# Minibinder design against a methyltransferase DNA binding domain protein

The target is the methylated-DNA-[protein]-cysteine S-methyltransferase DNA binding domain-containing protein from Chloroflexota.

Target sequence: MTFREKILSKHDLPKIKKAPKTWGGGSMLIPHPASVMNLIDLIPKKQILDIVTFRSILALQHDVDICCPLTTGIFVKHVVQGYQEGSIRTPYWRVLKAKGALNEKFPGGIDGHKDQLICDGLSIIQKRKKHYVEKYRDFLFAVK

Starting binder sequence: SDALRKMAKEMLDEIREYGGPFLTPKEFDAFTKAIVKVVEEFASSSSDDDDDDENTEKAFAKRLMDLADDFVASTDDDD

Predicted structure:
Amino acid sequence: MTFREKILSKHDLPKIKKAPKTWGGGSMLIPHPASVMNLIDLIPKKQILDIVTFRSILALQHDVDICCPLTTGIFVKHVVQGYQEGSIRTPYWRVLKAKGALNEKFPGGIDGHKDQLICDGLSIIQKRKKHYVEKYRDFLFAVK
Amino acid sequence: SDALRKMAKEMLDEIREYGGPFLTPKEFDAFTKAIVKVVEEFASSSSDDDDDDENTEKAFAKRLMDLADDFVASTDDDD
């Protein structure tokens, strides 16, 4: 079974649950993995979403307080794995860590992620040991 | 530190229920170990010079959220 097939499979998702106290309580979305992939697919060249903004969009679309960080991250990982095996073409590199940081765990590490973003037309800066999309807020994708 | 362990356990239980079908046992174990390490760091650290436990718990909760957000793509070799 490919990662694309896993993502598009039937799941008992999405679910809305009570958030753990450690994440502020309130209502929490456990998203369908296809919803994660579809949101990434909407991000055009030269635009990005940091993972915090990404989750906020999903939460807003479902009228809940938060979107679960772990399951969202797992589903992004499945999209990346699908891309590596050739079953998914979703532009996963347009999803950044908080505050526009590059993700060292993406294929090719920091250098690979940097190359993909530069090919999109974005500029990368280094602050100490971390790399960021320069002025990342100017390139945040706005869902309509 | 006992409060922090309880917070971490609560988080892991919720994630096991909802994230578990999407994680290999190896991935879940790796995440659990990362959370335990954060608990140990906060329990042994004196970085709570902010004068109260509420600030320590907020910092801990933020660190766990950051850890979860950083668990986006694994370089695991369990294929």
């Amino acid at each position: 079974m490919t990662f694309r097939e896993k993502i598009l499979s039937k799941h008992d998702l999405p679910k809305i649950k009570k958030a753990p106290k450690t994440w502020g309580g309130g209502s929490m979305l456990i998203p369908h993995p296809a919803s994660v992939m579809n949101l990434i697919d909407l991000i055009p060249k030269k635009q990005i979403l940091d993972i915090v903004t990404f989750r906020s969009i999903l939460a807003l679309q479902h009228d809940v307080d938060i979107c679960c960080p772990l399951t969202t991250g797992i589903f992004v990982k499945h999209v990346v794995q699908g891309y590596q095996e050739g079953s998914i073409r979703t532009p996963y590199w347009r999803v950044l860590k908080a505050k526009g940081a590059l993700n060292e765990k993406f294929p090719g590490g920091i250098d690979g992620h940097k190359d993909q973003l530069i090919c999109d037309g974005l500029s990368i800066i280094q602050k100490r040991k971390k790399h960021y999309v320069e002025k990342y807020r100017d390139f945040l994708f706005a869902v309509k | 530190s006992d409060a922090l362990r309880k917070m971490a356990k609560e988080m892991l239980d919720e994630i096991r229920e909802y994230g578990g079908p999407f994680l290999t046992p190896k991935e879940f174990d790796a995440f659990t170990k990362a959370i335990v390490k954060v608990v140990e760091e906060f329990a042994s650290s004196s970085s709570d010079d902010d004068d109260d436990d509420e600030n320590t718990e907020k910092a801990f909760a933020k660190r766990l959220m950051d850890l979860a957000d950083d668990f986006v793509a694994s370089t695991d070799d369990d294929d």

Every structure and outcome here is predicted by computer, with no lab measurement.

## The first and third helices

Mutant 1 changes the binder's Met11 to His, Glu14 to Tyr and Leu23 to Tyr. Predicted affinity for the target: worsened relative to the template, meaning the best design so far, here the starting one. In the template these positions rest on target Trp23, Pro20 and Ile74, respectively. The mutant cannot be placed reliably on the target, so no single change can be blamed, and all are dropped.

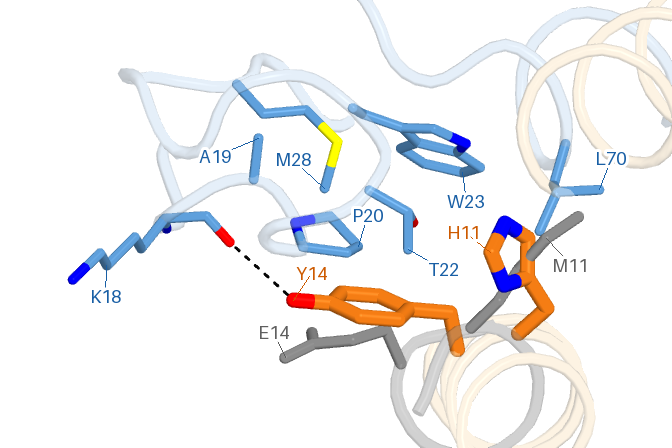
Binder Glu14 to Tyr and Met11 to His near target Pro20, Thr22 and Trp23, with old side chains gray, new ones orange and target residues blue. Dashes in these pictures mark polar contacts in a single prediction; the description keeps to bonds found in a majority of the models.

Mutant 2, Glu14 to Ile with Ala61 to Arg, has an estimated affinity higher than the template's. On the first helix, Ile14 keeps the contact with target Pro20 and adds target Trp23, nonpolar rings that plausibly suit it better than glutamate. On the third helix, Arg61 still lies against target Thr22 and now hydrogen bonds to its backbone. Binder Glu10 also gains contact with target Pro20. Either change could account for the gain, and both enter the template.

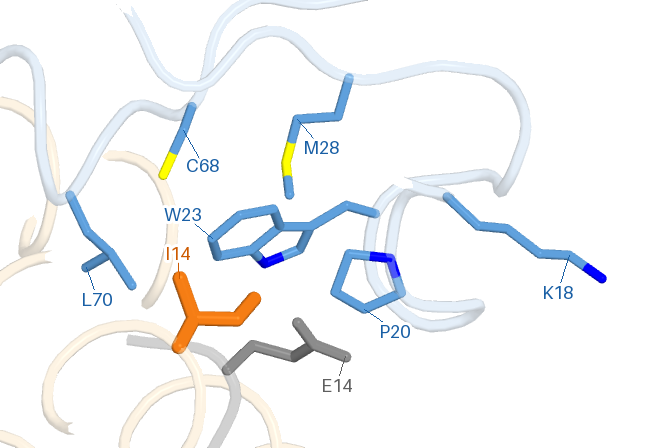
Binder Glu14 to Ile beside target Pro20, Trp23 and Leu70.

Mutant 3 is Ala73 to Ser; relative to the template, modelled binding persists about unchanged. This third-helix alanine sits against target Lys105, which serine only grazes, suggesting that the contact contributes little. Ala73 stays.

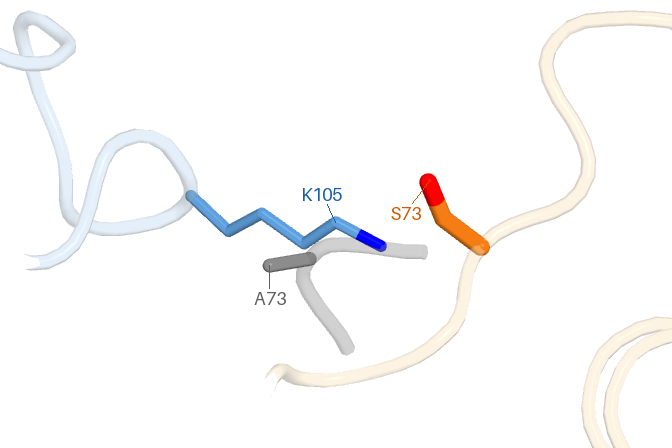
Binder Ala73 to Ser beside target Lys105, with the old binder laid onto the new pose.

Mutant 4, combining Glu10 to Asp, Ile15 to Val and Phe22 to Met, is likely detrimental to binding. In the template, Glu10 touches target Pro20 and Ile15 touches target Leu70. Phe22, at the end of the first helix, nestles among target His11, Leu13, Pro33, Phe75 and His78, with a backbone hydrogen bond to that last histidine. The mutant yields no trustworthy complex to show which contacts suffer, and is set aside.

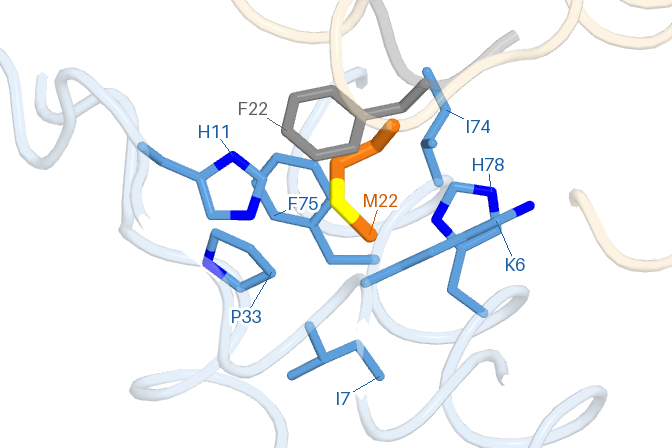
Binder Phe22 to Met among target His11, Pro33, Phe75 and His78.

Mutant 5 carries Met7 to Ile, Tyr18 to Trp and Ala73 to Gly. Computed affinity: worsened. On the first helix, Ile7 loses methionine's contact with target Thr22. Trp18 keeps target Lys17 and Ile30 and spreads onto Leu13 and Lys15, but gives up tyrosine's hydrogen bond to Lys17. Gly73 leaves target Lys105, barely reaches Asn103, and may loosen its helix. The separate effects are unknown, and the template stands.

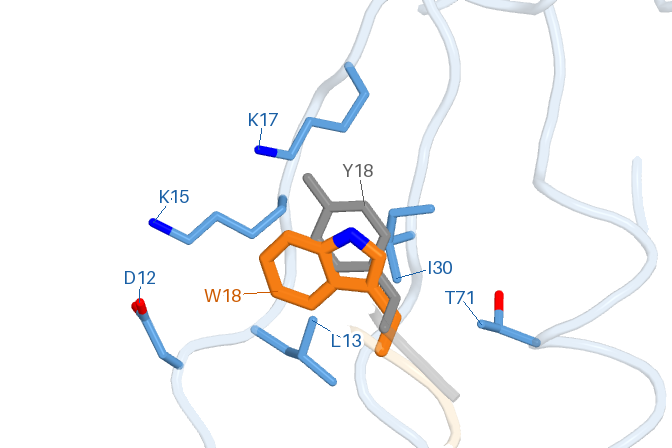
Binder Tyr18 to Trp near target Leu13, Lys15, Lys17 and Ile30.

## Around target Leu70, Ile74 and Phe75

Mutant 6, Leu23 to Glu, has an estimated affinity lower than the template's. The leucine, in the loop after the first helix, covers target Ile74, whereas the mutant finds no dependable placement. Putting a charge against this nonpolar side chain probably costs hydration with little in return. Leu23 stays.

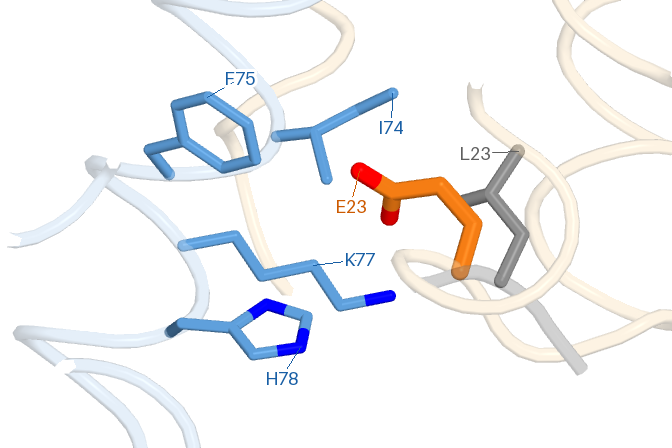
Binder Leu23 to Glu near target Ile74, Phe75, Lys77 and His78, with the mutant laid onto the earlier design's pose.

Mutant 7 is Ala68 to Leu, Asp69 to Tyr and Asp78 to Leu; against the template, predicted binding deteriorates. On the third helix, Leu68 keeps target Leu70 but loses Pro69, and Tyr69 keeps target Ile51 but forfeits the salt bridge to Arg55. Tail position 78 has no lasting contact either way. Binder Phe31, Phe71 and Ala73 also lose contacts, so the added bulk may shift how the helices sit. Nothing is kept.

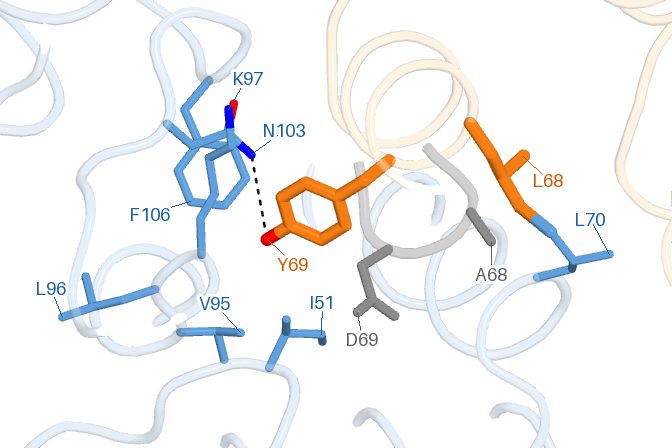
Binder Asp69 to Tyr and Ala68 to Leu near target Ile51, Leu70 and Lys97.

Mutant 8, Phe22 to Met alone, is expected to be detrimental to binding. The template's fit against target His11, Leu13, Pro33, Phe75 and His78 gives way to an uncertain complex, so this change could be enough to explain mutant 4. A flexible methionine seems a poor replacement for phenylalanine in this ring-lined pocket. Phe22 stays.

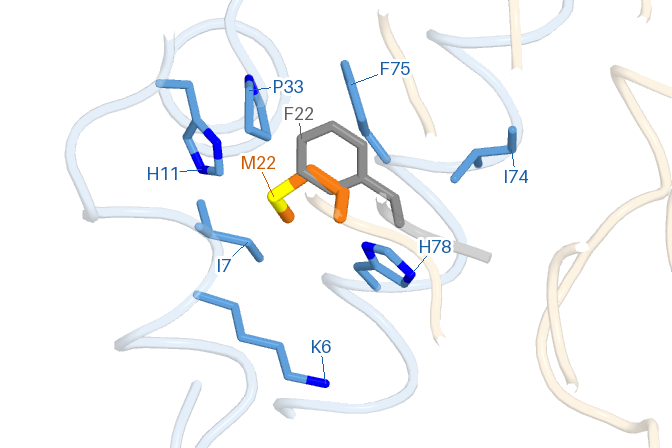
Binder Phe22 to Met with target Lys6, His11, Pro33, Phe75 and His78.

Mutant 9 carries Ile15 to Val, Phe22 to Asn and Asp78 to Ser. Predicted affinity: worsened. No convincing arrangement emerges, so the new contacts are unknown. Asn22 is a reasonable suspect, being small and polar where a ring fills the template's pocket, but Val15 also offers less side chain to target Leu70. Position 78 has no steady contact to lose. All are dropped.

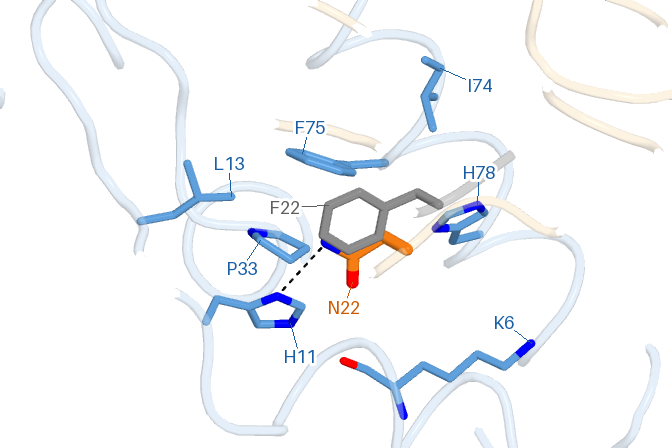
Binder Phe22 to Asn among target His11, Leu13, Pro33, Phe75 and His78.

Mutant 10, with Tyr18 to Trp, Phe22 to Leu and Arg61 to Lys, has an estimated affinity close to the template's. Leu22 only brushes target Thr71, Ile74 and Phe75, and Lys61 touches target Thr22 without arginine's hydrogen bond. Trp18 loses the hydrogen bond to target Lys17 but adds Cys68 and Thr71, while binder Glu10 gains a hydrogen bond to the backbone of target Lys21. Gains may offset losses, making Phe22 replaceable in this combination. The template is unchanged.

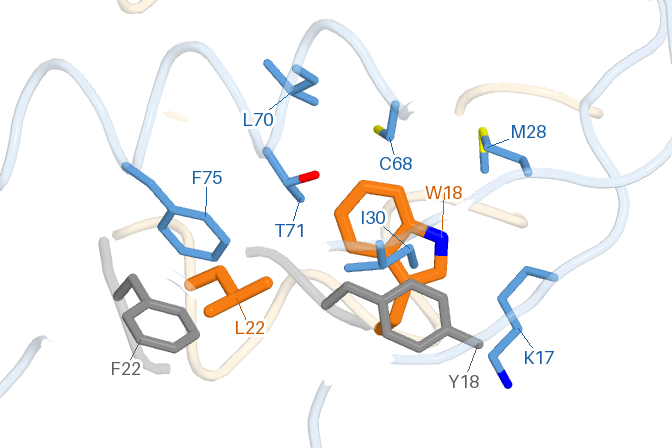
Binder Tyr18 to Trp and Phe22 to Leu near target Lys17, Ile30, Cys68, Thr71 and Phe75.

## The target loop from Pro20 to Trp23

Mutant 11 is Met11 to His with Ala73 to Ser; modelled binding holds at about the template's level. His11 keeps methionine's contacts with target Trp23 and Leu70 and adds a hydrogen bond to target Thr22. Ser73, like alanine, meets target Lys105. The new bond brings no evident net gain, and neither change is adopted.

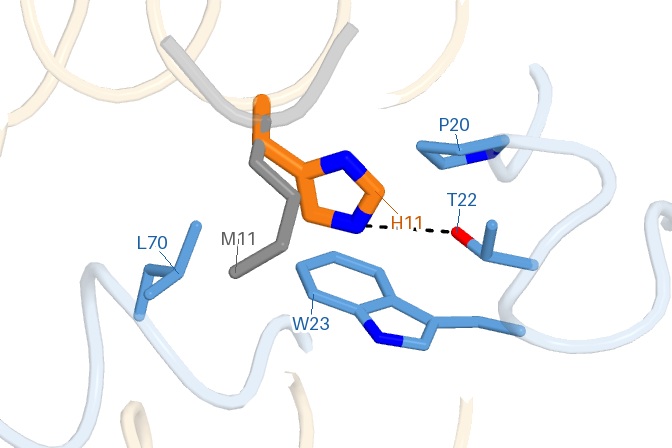
Binder Met11 to His beside target Thr22, Trp23 and Leu70.

Mutant 12, Met11 to Asn, is predicted to be beneficial for binding. Asparagine preserves the contacts with target Trp23 and Leu70 and hydrogen bonds to both Thr22 and Trp23, although binder Asp69 slips off target Ile51. The compact amide may match the loop's polar groups better than methionine, which bonds to neither residue, or histidine, which bonds only to Thr22. Asn11 joins the template.

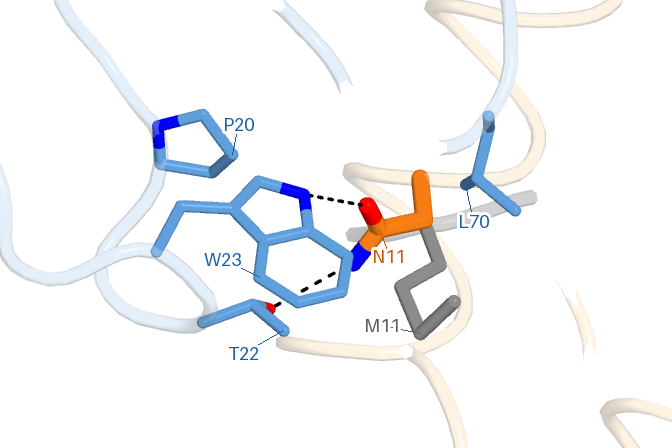
Binder Met11 to Asn beside target Thr22, Trp23 and Leu70.

Mutant 13 carries Glu10 to Arg and Leu23 to Met. Computed affinity: greatly worsened. Arg10 abandons target Pro20 and just skims target Lys18, while Met23 still covers target Ile74. A positive charge may be unwelcome beside this lysine-rich stretch, or methionine may fit less well than leucine. The contacts do not explain so large a drop, and both changes are discarded.

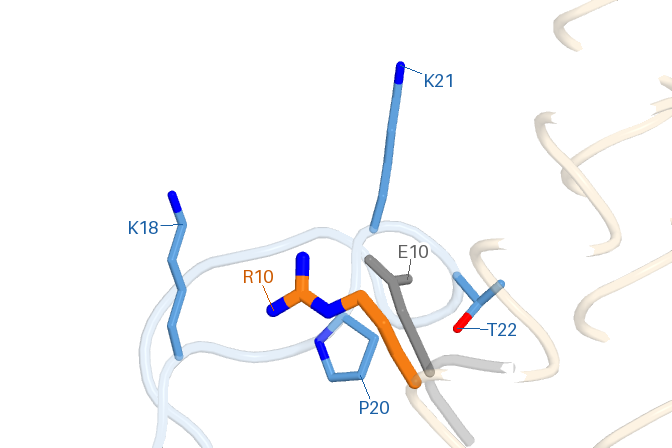
Binder Glu10 to Arg near target Lys18, Pro20 and Lys21.

## The third helix and the interface edges

Mutant 14, Val72 to Met, has an estimated affinity above the template's. Valine touches target Gly73, Val76 and Phe106, whereas methionine keeps Val76 and reaches Ile51 and Lys97. Its longer, flexible chain probably follows this surface better. Elsewhere, binder Glu27 gains a hydrogen bond to target Gln81, and binder Phe31 trades target Leu70 for Lys77. Met72 is carried forward.

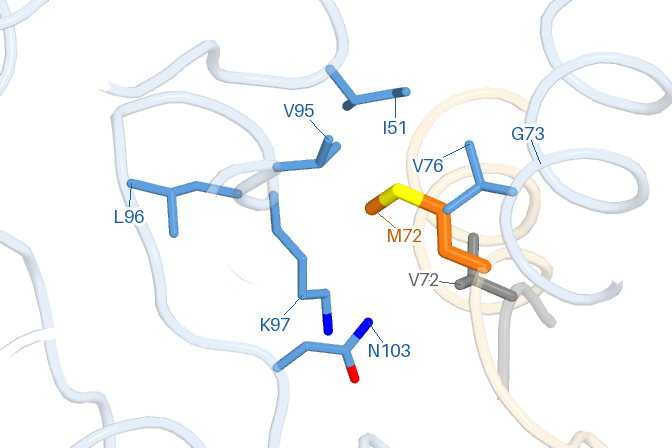
Binder Val72 to Met among target Ile51, Gly73, Val76 and Lys97.

Mutant 15 is Val38 to Ala, Met65 to Leu and Phe71 to Ile; relative to the template, predicted binding improves. Position 38, on the second helix, has no stable target contact before or after. Leu65 retains target Trp23 and Pro69, and Ile71 retains target Leu70, Gly73 and Ile74. Binder Glu27 and Phe31 lose their newly gained contacts, and Asn11 lies less closely against target Trp23. The contacts leave the improvement unexplained, and the changes enter the template together.

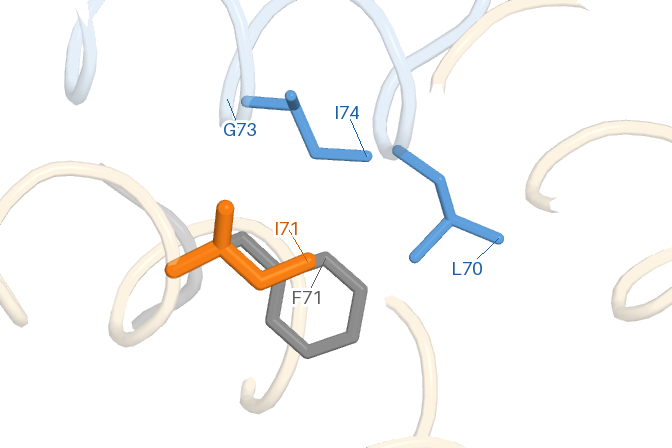
Binder Phe71 to Ile against target Leu70, Gly73 and Ile74.

Mutant 16, Pro21 to Ser with Lys26 to Arg, is predicted to be neutral for binding. Position 21 hydrogen bonds to target Lys6 through its backbone, which serine also supplies. Position 26, on the second helix, has no steady partner in either form. Binder Tyr18 loses target Leu13 at no apparent net cost. The template stands.

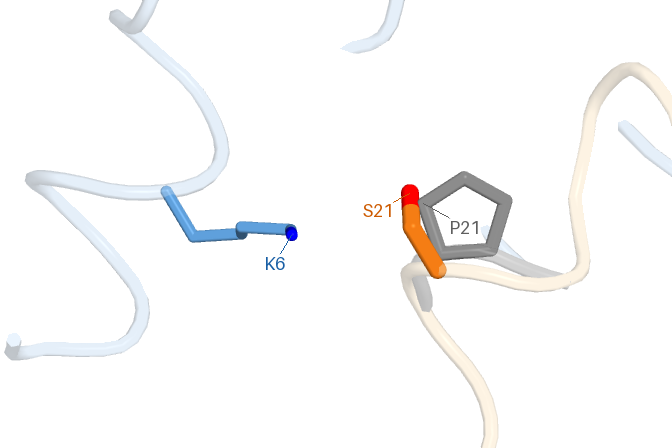
Binder Pro21 to Ser beside target Lys6.

Mutant 17 carries Met7 to Leu. Predicted affinity: maintained. The contact moves from target Thr22 to neighboring Lys21, apparently an even exchange between similarly sized nonpolar side chains. Met7 stays.

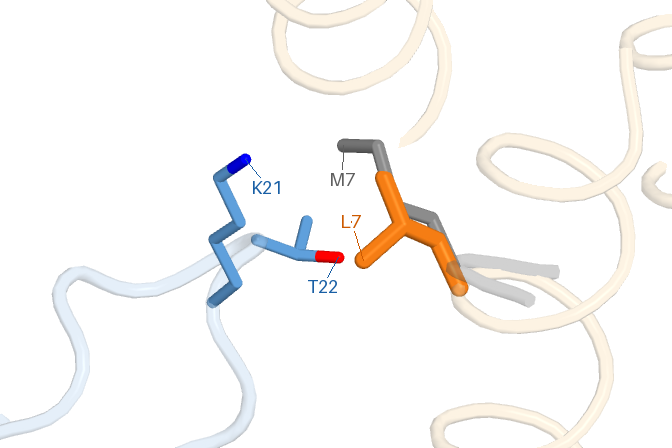
Binder Met7 to Leu beside target Lys21 and Thr22.

Mutant 18, with Asp69 to Leu, Asp70 to Glu and Met72 to Trp, has an estimated affinity below the template's. Trp72 leaves methionine's site for target Lys77, Val80, Lys105 and Phe106. Leu69 keeps target Lys97, takes over Ile51 and Val76, and makes a backbone hydrogen bond to Asn103. Glu70 preserves the salt bridge to target Lys97 but remains near the like charge of target Glu104. Binder Glu57 loses its salt bridge to target Lys21. Tryptophan may be too bulky for the original site, though its effect is not isolated. Nothing is kept.

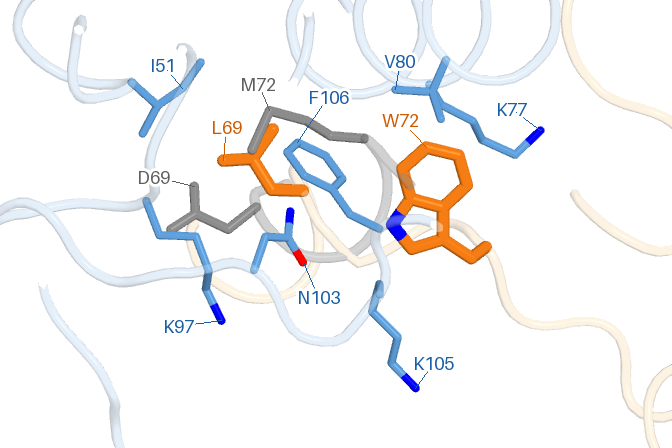
Binder Met72 to Trp and Asp69 to Leu near target Ile51, Lys77, Val80, Lys97 and Phe106, with the old binder laid onto the new pose.

Mutant 19 is Pro21 to Ser with Asp79 to Gln; modelled binding persists essentially unchanged. The backbone hydrogen bond to target Lys6 again survives, and the binder's terminal residue has no lasting contact either way. Neither change is adopted.

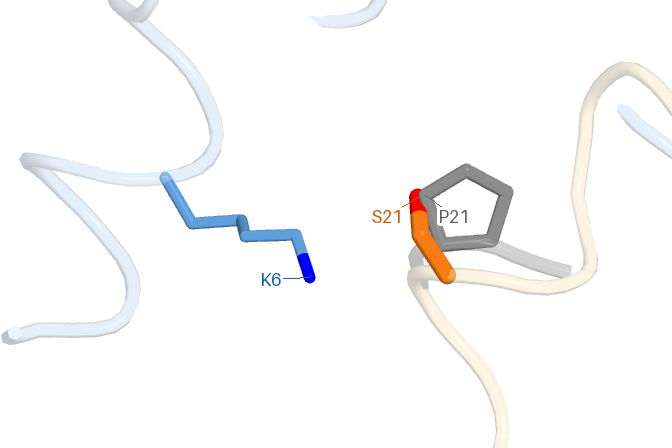
Binder Pro21 to Ser next to target Lys6.

## The whole interface

The best design is mutant 15, predicted to bind far better than the start and modelled with a confident interface. It carries Met11 to Asn, Glu14 to Ile, Val38 to Ala, Ala61 to Arg, Met65 to Leu, Phe71 to Ile and Val72 to Met.

Final binder sequence: SDALRKMAKENLDIIREYGGPFLTPKEFDAFTKAIVKAVEEFASSSSDDDDDDENTEKAFRKRLLDLADDIMASTDDDD

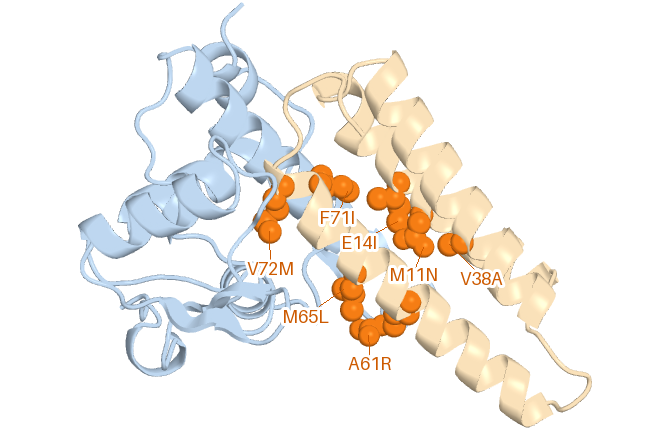
The whole final complex, with the target pale blue, the binder pale orange and side chains that differ from the start as orange spheres.

The predictions favor nonpolar cover for the target's Pro69, Leu70 and Ile74, supplied by binder Ile15, Leu23, Phe31, Leu65, Ala68 and Ile71. Single changes give the firmest preferences: a small amide at binder position 11 to hydrogen bond with target Thr22 and Trp23, phenylalanine at 22 beside target Phe75 and His78, leucine at 23 over target Ile74, and flexible methionine at 72 toward target Ile51 and Val76. Nonpolar Ile14 on target Pro20 and Arg61 at the backbone of target Thr22 are favored as a pair. Around these, binder Glu27, Glu57 and Asp70 form salt bridges with target Lys77, Lys21 and Lys97, respectively, though none is tested alone.

The predictions disfavor glutamate at binder position 23 and methionine at 22, where leucine is tolerated in one combination. They also disfavor the combinations that add bulk across positions 68 to 72 and, most strongly, Arg10 together with Met23. Modest changes such as Leu7, Ser21 and Ser73 are expected to make little difference.